A tryptophan on a beta strand is the most distinctive residue of this site, which lies on a cupin domain-containing protein from Parasutterella. Near it are a phenylalanine, an arginine and several acidic side chains. The binder is a nanobody. All structures here are models, and every effect on binding is a computed estimate that no experiment has checked.

The target, possibly one domain of a longer protein: MSQQIPGMPVHNGIVIFEPGARTFWHIHPASQFFTALRGEGRTGVYGEKARVVKPGDAVICPAGVKHFHGAGPDTQMVQMTVTGDHPEGKRVTWLEEVTDEQYNNIEK

The starting nanobody: DVQLVESGGGLVQPGGSLRLSCAASESISGIYNIAWYRQGPGEQRELVAVIFNDDSIRYADSVKGRFTISRDNAKNMVYLLMSNLRPEDTAVYYCNRSRAEPWGQGTQVTVSS

The two are predicted to dock like this:
Amino acid sequence: MSQQIPGMPVHNGIVIFEPGARTFWHIHPASQFFTALRGEGRTGVYGEKARVVKPGDAVICPAGVKHFHGAGPDTQMVQMTVTGDHPEGKRVTWLEEVTDEQYNNIEK
Amino acid sequence: DVQLVESGGGLVQPGGSLRLSCAASESISGIYNIAWYRQGPGEQRELVAVIFNDDSIRYADSVKGRFTISRDNAKNMVYLLMSNLRPEDTAVYYCNRSRAEPWGQGTQVTVSS
């Protein structure tokens, strides 16, 4: 779910993740910001431990960085995203599945 | 929230074909990545195929060349066309938005002579 914001080169959206759900690994061509509105989320950069995202936390996903986001295992997570529009129209690059091992390897 | 319901399973002979259907309760075009998983007896669920919201596709190595995932946006359907089926493909097949709880009931595929 997304929409354009008049006068800004960005689009925003609301994404709902059910418990355990997460994106596949992916790369944005322009930076994305997201915040958790409800529930606990998870996010991770490839090769690093995932981290918990609490309501009100802000997360920046830099352009070109292989990452994922989703909900924790126990609650639905609602996030608001703001994603930059790439001036050349480049799209997300979808990669492989985030394994349960990667998803559960969290920083405390 | 979108509901996904699997159908189309059945009994088929080795070498046969079967098409599974995943019906979505609302529009999925450009919004959701939809994947098929399967779980054989005593096994964990494994990814079979995924179609991303931009129409790009990935397959598990074990099914590459034999299975085809597709999406019909007008009907809110995702399909898994399975060809050249083998006994090892016997499993309950699920469609899902990347391991979201709860899982659907699934649809049983049995490949046996």

Numbering runs sequentially along each chain and follows no antibody scheme. The tryptophan is the target's W94, met by the binder's N33, F52 and N53. The target's F24 lies against binder L47, V50, F52 and S98. Binder R58 rests on target L95 and E96, while binder Y37 and R99 engage target E97. The binder's CDR3 loop, including S98 to E101, follows the target loop from E18 to R22.

Each round edits the template, meaning the best design so far, and is compared with it. Edits always name binder residues.

Round 1 makes E101G, which is predicted to be harmful. E101 packs on the target's P19 and shares a backbone hydrogen bond with it. Glycine keeps neither contact and only grazes target E18, and binder S98 loses its hydrogen bond to the backbone of target R22. Glycine can form backbone bonds too, so its flexibility may be loosening this stretch of CDR3.

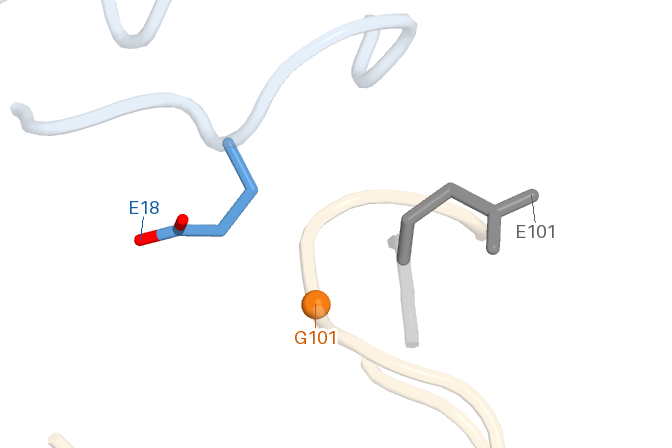
E101G near target E18, with the old binder laid onto the new pose; close-ups show the old side chain in gray, the new in orange and target residues in blue. These views use one predicted model apiece and draw its polar contacts as dashes; only those that persist from model to model count as bonds in the text.

Round 2 combines D54E+R58Y and ranks worse. In the template, D54 only brushes the target's V92 and W94, whereas R58 packs on L95 and E96. The variant cannot be placed with confidence, so its contacts are unknown and neither edit can be singled out.

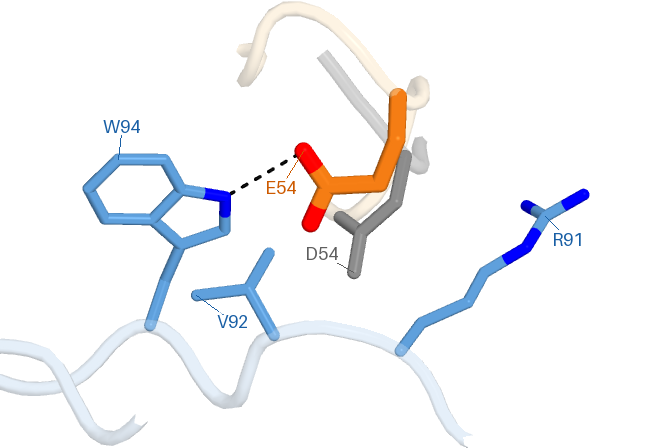
D54E with target R91, V92 and W94.

In round 3, R99Y is expected to reduce affinity sharply. R99 forms a salt bridge with the target's E97 and packs on R22, despite their like charges. Tyrosine is large but neutral, and no reliable pose emerges. The salt bridge probably outweighs any repulsion between the arginines.

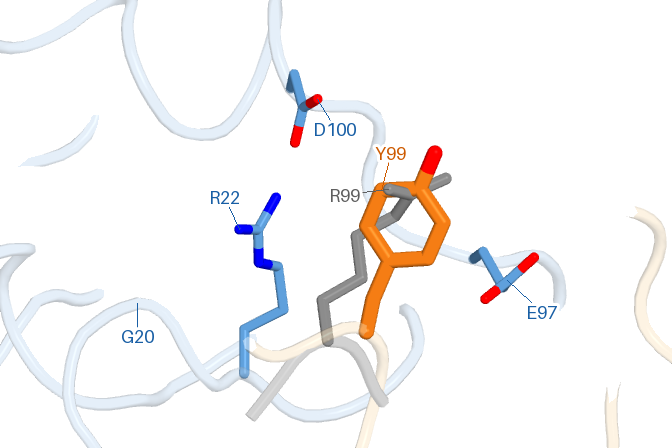
R99Y with target G20, R22, E97 and D100.

Round 4 tries A100V, and the design ranks worse. Valine keeps alanine's packing on target E18 and adds A21. Farther away, binder N33 and N53 lose their contacts with W94 and binder L47 leaves E97, although D54 gains a hydrogen bond to W94. The branched side chain may shift the whole nanobody, so that a local gain carries a distant cost.

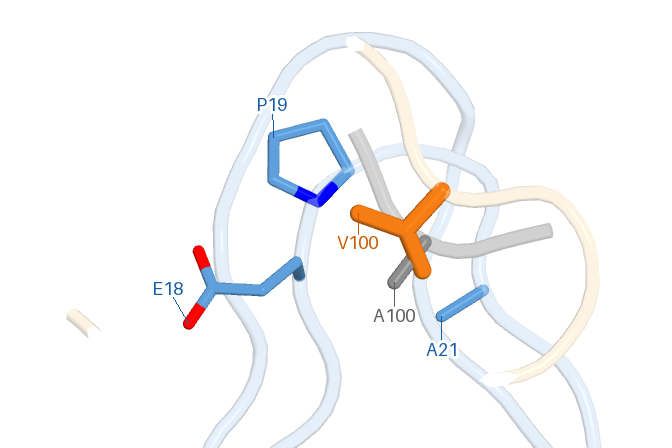
A100V with target E18, P19 and A21.

The edit in round 5, N33Q, is predicted to be harmless, with no gain either. The longer amide packs on the target's F24 in place of W94, and binder N53 loses its hydrogen bond to W94. Those old contacts appear replaceable. The starting design remains the template.

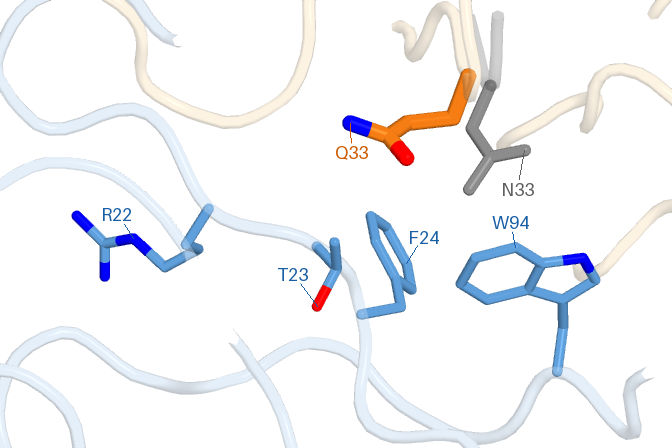
N33Q with target R22, T23, F24 and W94.

Round 6 adds a hydroxyl through F52Y, which ranks worse. Tyrosine still packs on the target's F24 and W94 and even gains a hydrogen bond to the backbone of L95, so the contacts alone do not explain the result. One possibility is that stripping water from the hydroxyl costs more than the new bond returns.

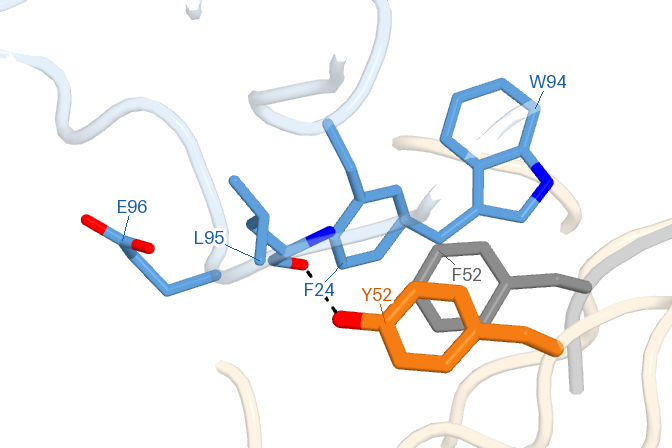
F52Y with target F24, W94, L95 and E96.

R58F, in round 7, is predicted to be very harmful. Arginine lays its long chain on the target's L95 and E96, bringing a positive charge near the glutamate. Phenylalanine is rigid and uncharged, and the model finds no dependable placement for the variant. Reach, charge or both may matter here.

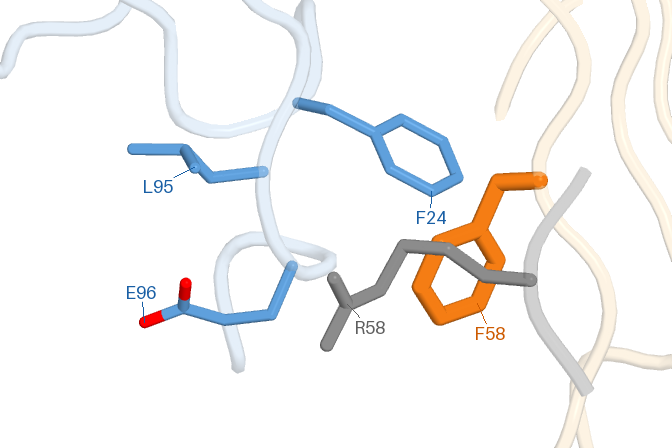
R58F with target F24, L95 and E96.

Round 8 pairs R58Y+E101L and is expected to reduce affinity. The edits replace the arginine on target L95 and E96 and the glutamate on target P19, leaving the pose uncertain. Their effects cannot be separated, though every variant with an aromatic ring at binder position 58 has fallen below the template.

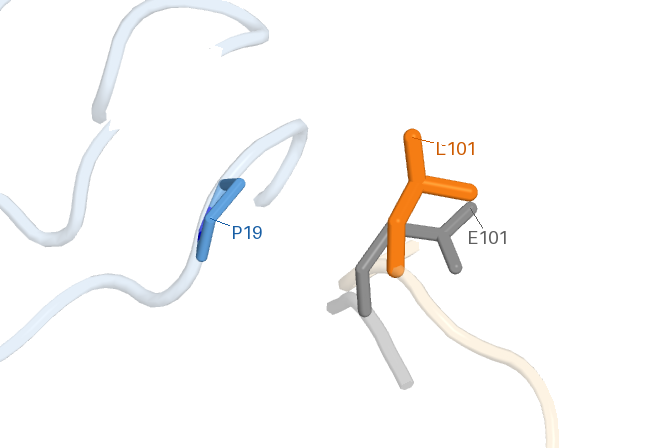
E101L with target P19.

With V50S, round 9 ranks worse. Serine still touches the target's F24, but offers the ring less nonpolar surface than valine. The interface also rearranges: binder Y32 settles on T23 and W94, and D54 forms a backbone-mediated hydrogen bond with target R91, while binder N33 and N53 release W94 and R58 leaves E96. The new contacts apparently do not compensate.

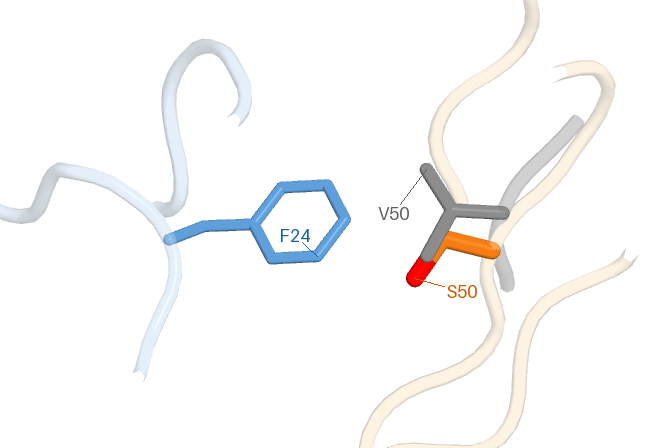
V50S with target F24.

Round 10 brings R99G, which ranks far worse. Removing the side chain removes the means of bridging to target E97 and packing on R22, and the complex has no trustworthy pose. Since bulky tyrosine and tiny glycine both fare badly, the arginine's charge and reach are the likely requirements.

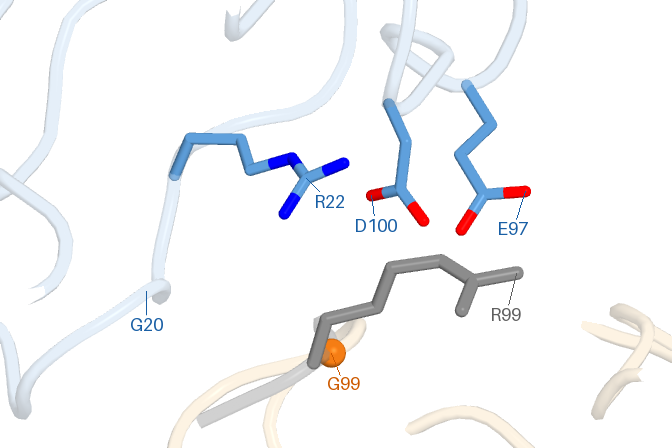
R99G with target G20, R22, E97 and D100, the variant laid onto the earlier design's pose.

In round 11, F52V is expected to reduce affinity greatly. The phenylalanine spans the target's F24 and W94, and with valine the binding mode becomes unclear. Valine is also hydrophobic, but is probably too short to cover both rings. Taken with F52Y, this suggests a preference for a large, wholly nonpolar ring.

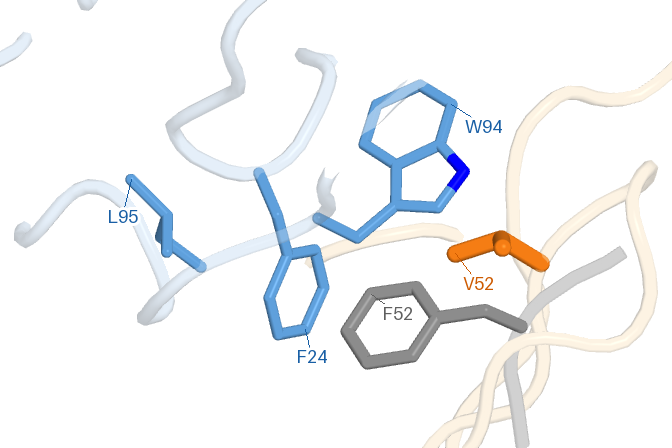
F52V with target F24, W94 and L95.

Round 12 tests A100Y, which ranks about level with the template. Where alanine touches target E18, tyrosine packs along the target's G20, A21, R22 and D100, hydrogen bonding to the last two. Binder R99 no longer has its charge close to R22, but S98 loses both its bond to the R22 backbone and its packing on F24. Gains and losses seem to cancel, and the edit is not kept.

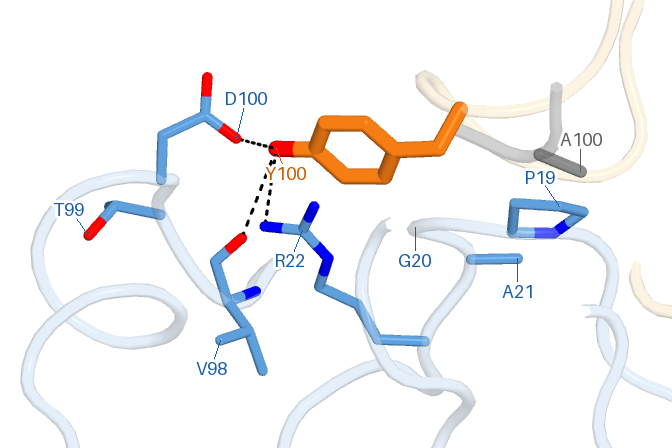
A100Y with the target's P19 to R22 and V98 to D100.

Round 13 joins D54F+E101R and is predicted to be helpful. F54 packs on the target's R91, where aspartate only skimmed V92 and W94. R101 retains the backbone bond with P19 and extends to target P73, packing on it and hydrogen bonding to its backbone. Elsewhere, binder Y32 gains target V15, while N33 slips off W94 and S98 off F24. This round cannot divide the credit, and both edits enter the template.

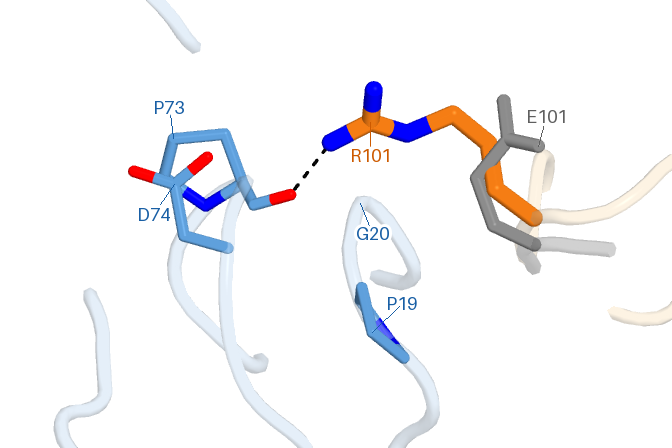
E101R with target P19, G20, P73 and D74.

Against the new template, R101V in round 14 ranks worse. Valine keeps the backbone bond to target P19 and packs on that proline, but loses all contact with P73. Because only one residue changes, this points to the value of arginine's long side chain, whose tip can donate a hydrogen bond to a backbone carbonyl. R101 stays.

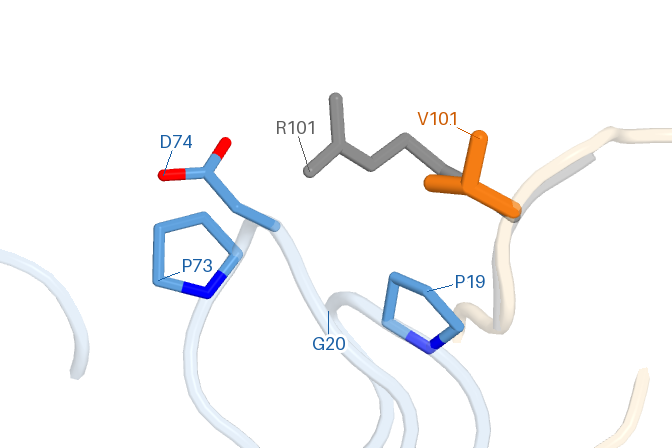
R101V with target P19, G20, P73 and D74.

Round 15 turns to CDR1 with Y32L, which is expected to enhance affinity. Tyrosine packs on the target's V15, whereas leucine sits only lightly against V15, T23 and W94. These contacts do not account for the gain, though a smaller nonpolar side chain may fit more easily beside the tryptophan. L32 is carried forward.

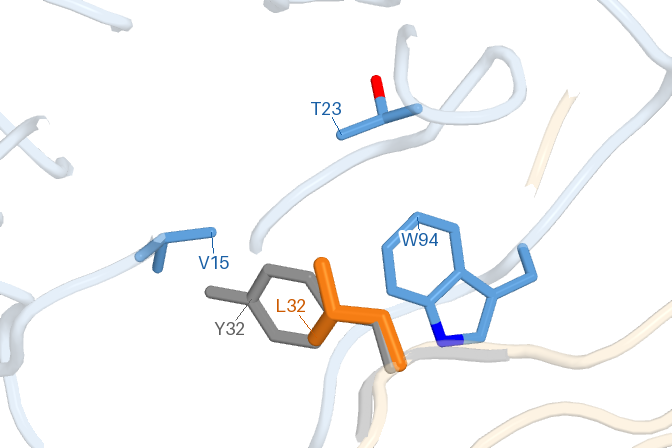
Y32L with target V15, T23 and W94.

S98P+R99H, in round 16, ranks far worse. In this template, S98 hydrogen bonds to the backbone of target R22 through both its main chain and its side chain, and R99 forms salt bridges with the target's E97 and D100. Proline has neither a backbone NH nor a hydroxyl, and histidine is shorter than arginine and mostly neutral. Either edit could explain why no convincing pose is found.

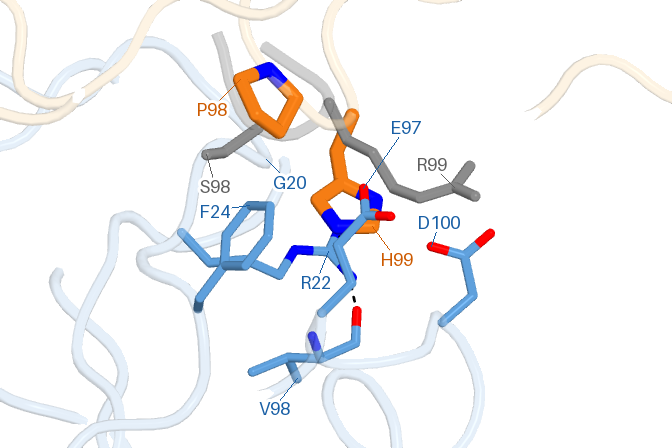
S98P+R99H with target G20, R22, F24, E97, V98 and D100.

Round 17 restores the original residue with F54D, and the design ranks better. The packing on target R91 disappears, and aspartate again just brushes V92 and W94. Binder L32 now packs properly on W94, while N53 gives up its hydrogen bond there. The closer fit of the leucine may be the benefit. F54 is dispensable in this background, which suggests that R101 drove the gain in round 13. The template keeps D54.

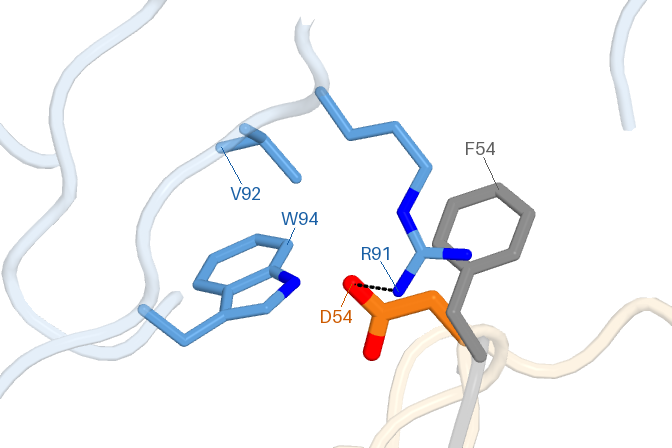
F54D with target R91, V92 and W94.

Round 18 applies F52I+A100F and is predicted to be strongly harmful. It replaces the ring lying on target F24 and W94 and enlarges the alanine on E18, and the resulting pose is too uncertain to interpret. The earlier results for F52V and A100Y make F52I the likelier cause, but neither edit is tested alone.

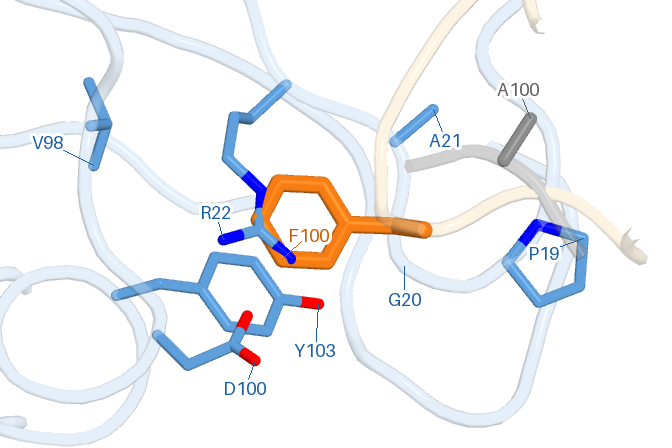
A100F with the target's P19 to R22, V98, D100 and Y103, the variant laid onto the earlier design's pose.

The best design overall is the template from round 17. It differs from the start by Y32L+E101R, ranks far better, and has a confidently predicted interface.

Its sequence: DVQLVESGGGLVQPGGSLRLSCAASESISGILNIAWYRQGPGEQRELVAVIFNDDSIRYADSVKGRFTISRDNAKNMVYLLMSNLRPEDTAVYYCNRSRARPWGQGTQVTVSS

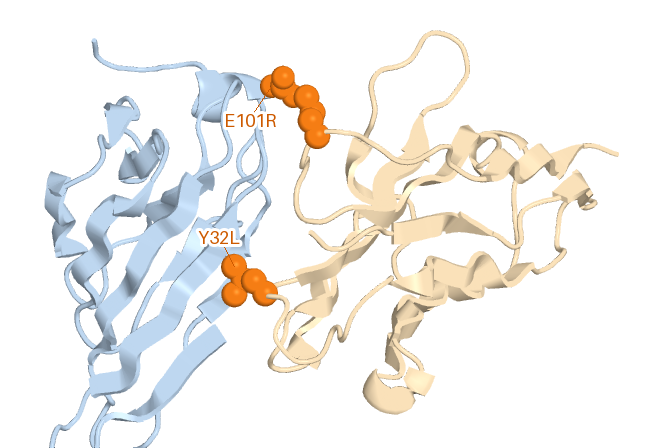
The whole final complex, with the target in pale blue, the binder in pale orange and the side chains that differ from the start as orange spheres.

The predictions favor a binder that covers the target's F24 and W94 with nonpolar side chains: phenylalanine at 52 across both rings, valine at 50 on F24, and leucine at 32 against T23 and W94. Around this core they favor arginines, with R99 bridging to the target's E97 and D100, R58 lying on L95 and E96, and R101 reaching P73 while its backbone pairs with P19. Binder Y37 and L47 on E97, and S98 on the R22 backbone, complete the modeled interface, although none is edited alone.

Binder position 33 tolerates glutamine, and position 100 accepts tyrosine without benefit. The models argue against replacing R99, putting a ring at 58, shrinking F52 or giving it a hydroxyl, and using serine at 50, phenylalanine at 54, valine at 100, or glycine or valine at 101. On this target, an added contact is no guarantee of higher predicted affinity, so judge each edit by what the whole interface keeps.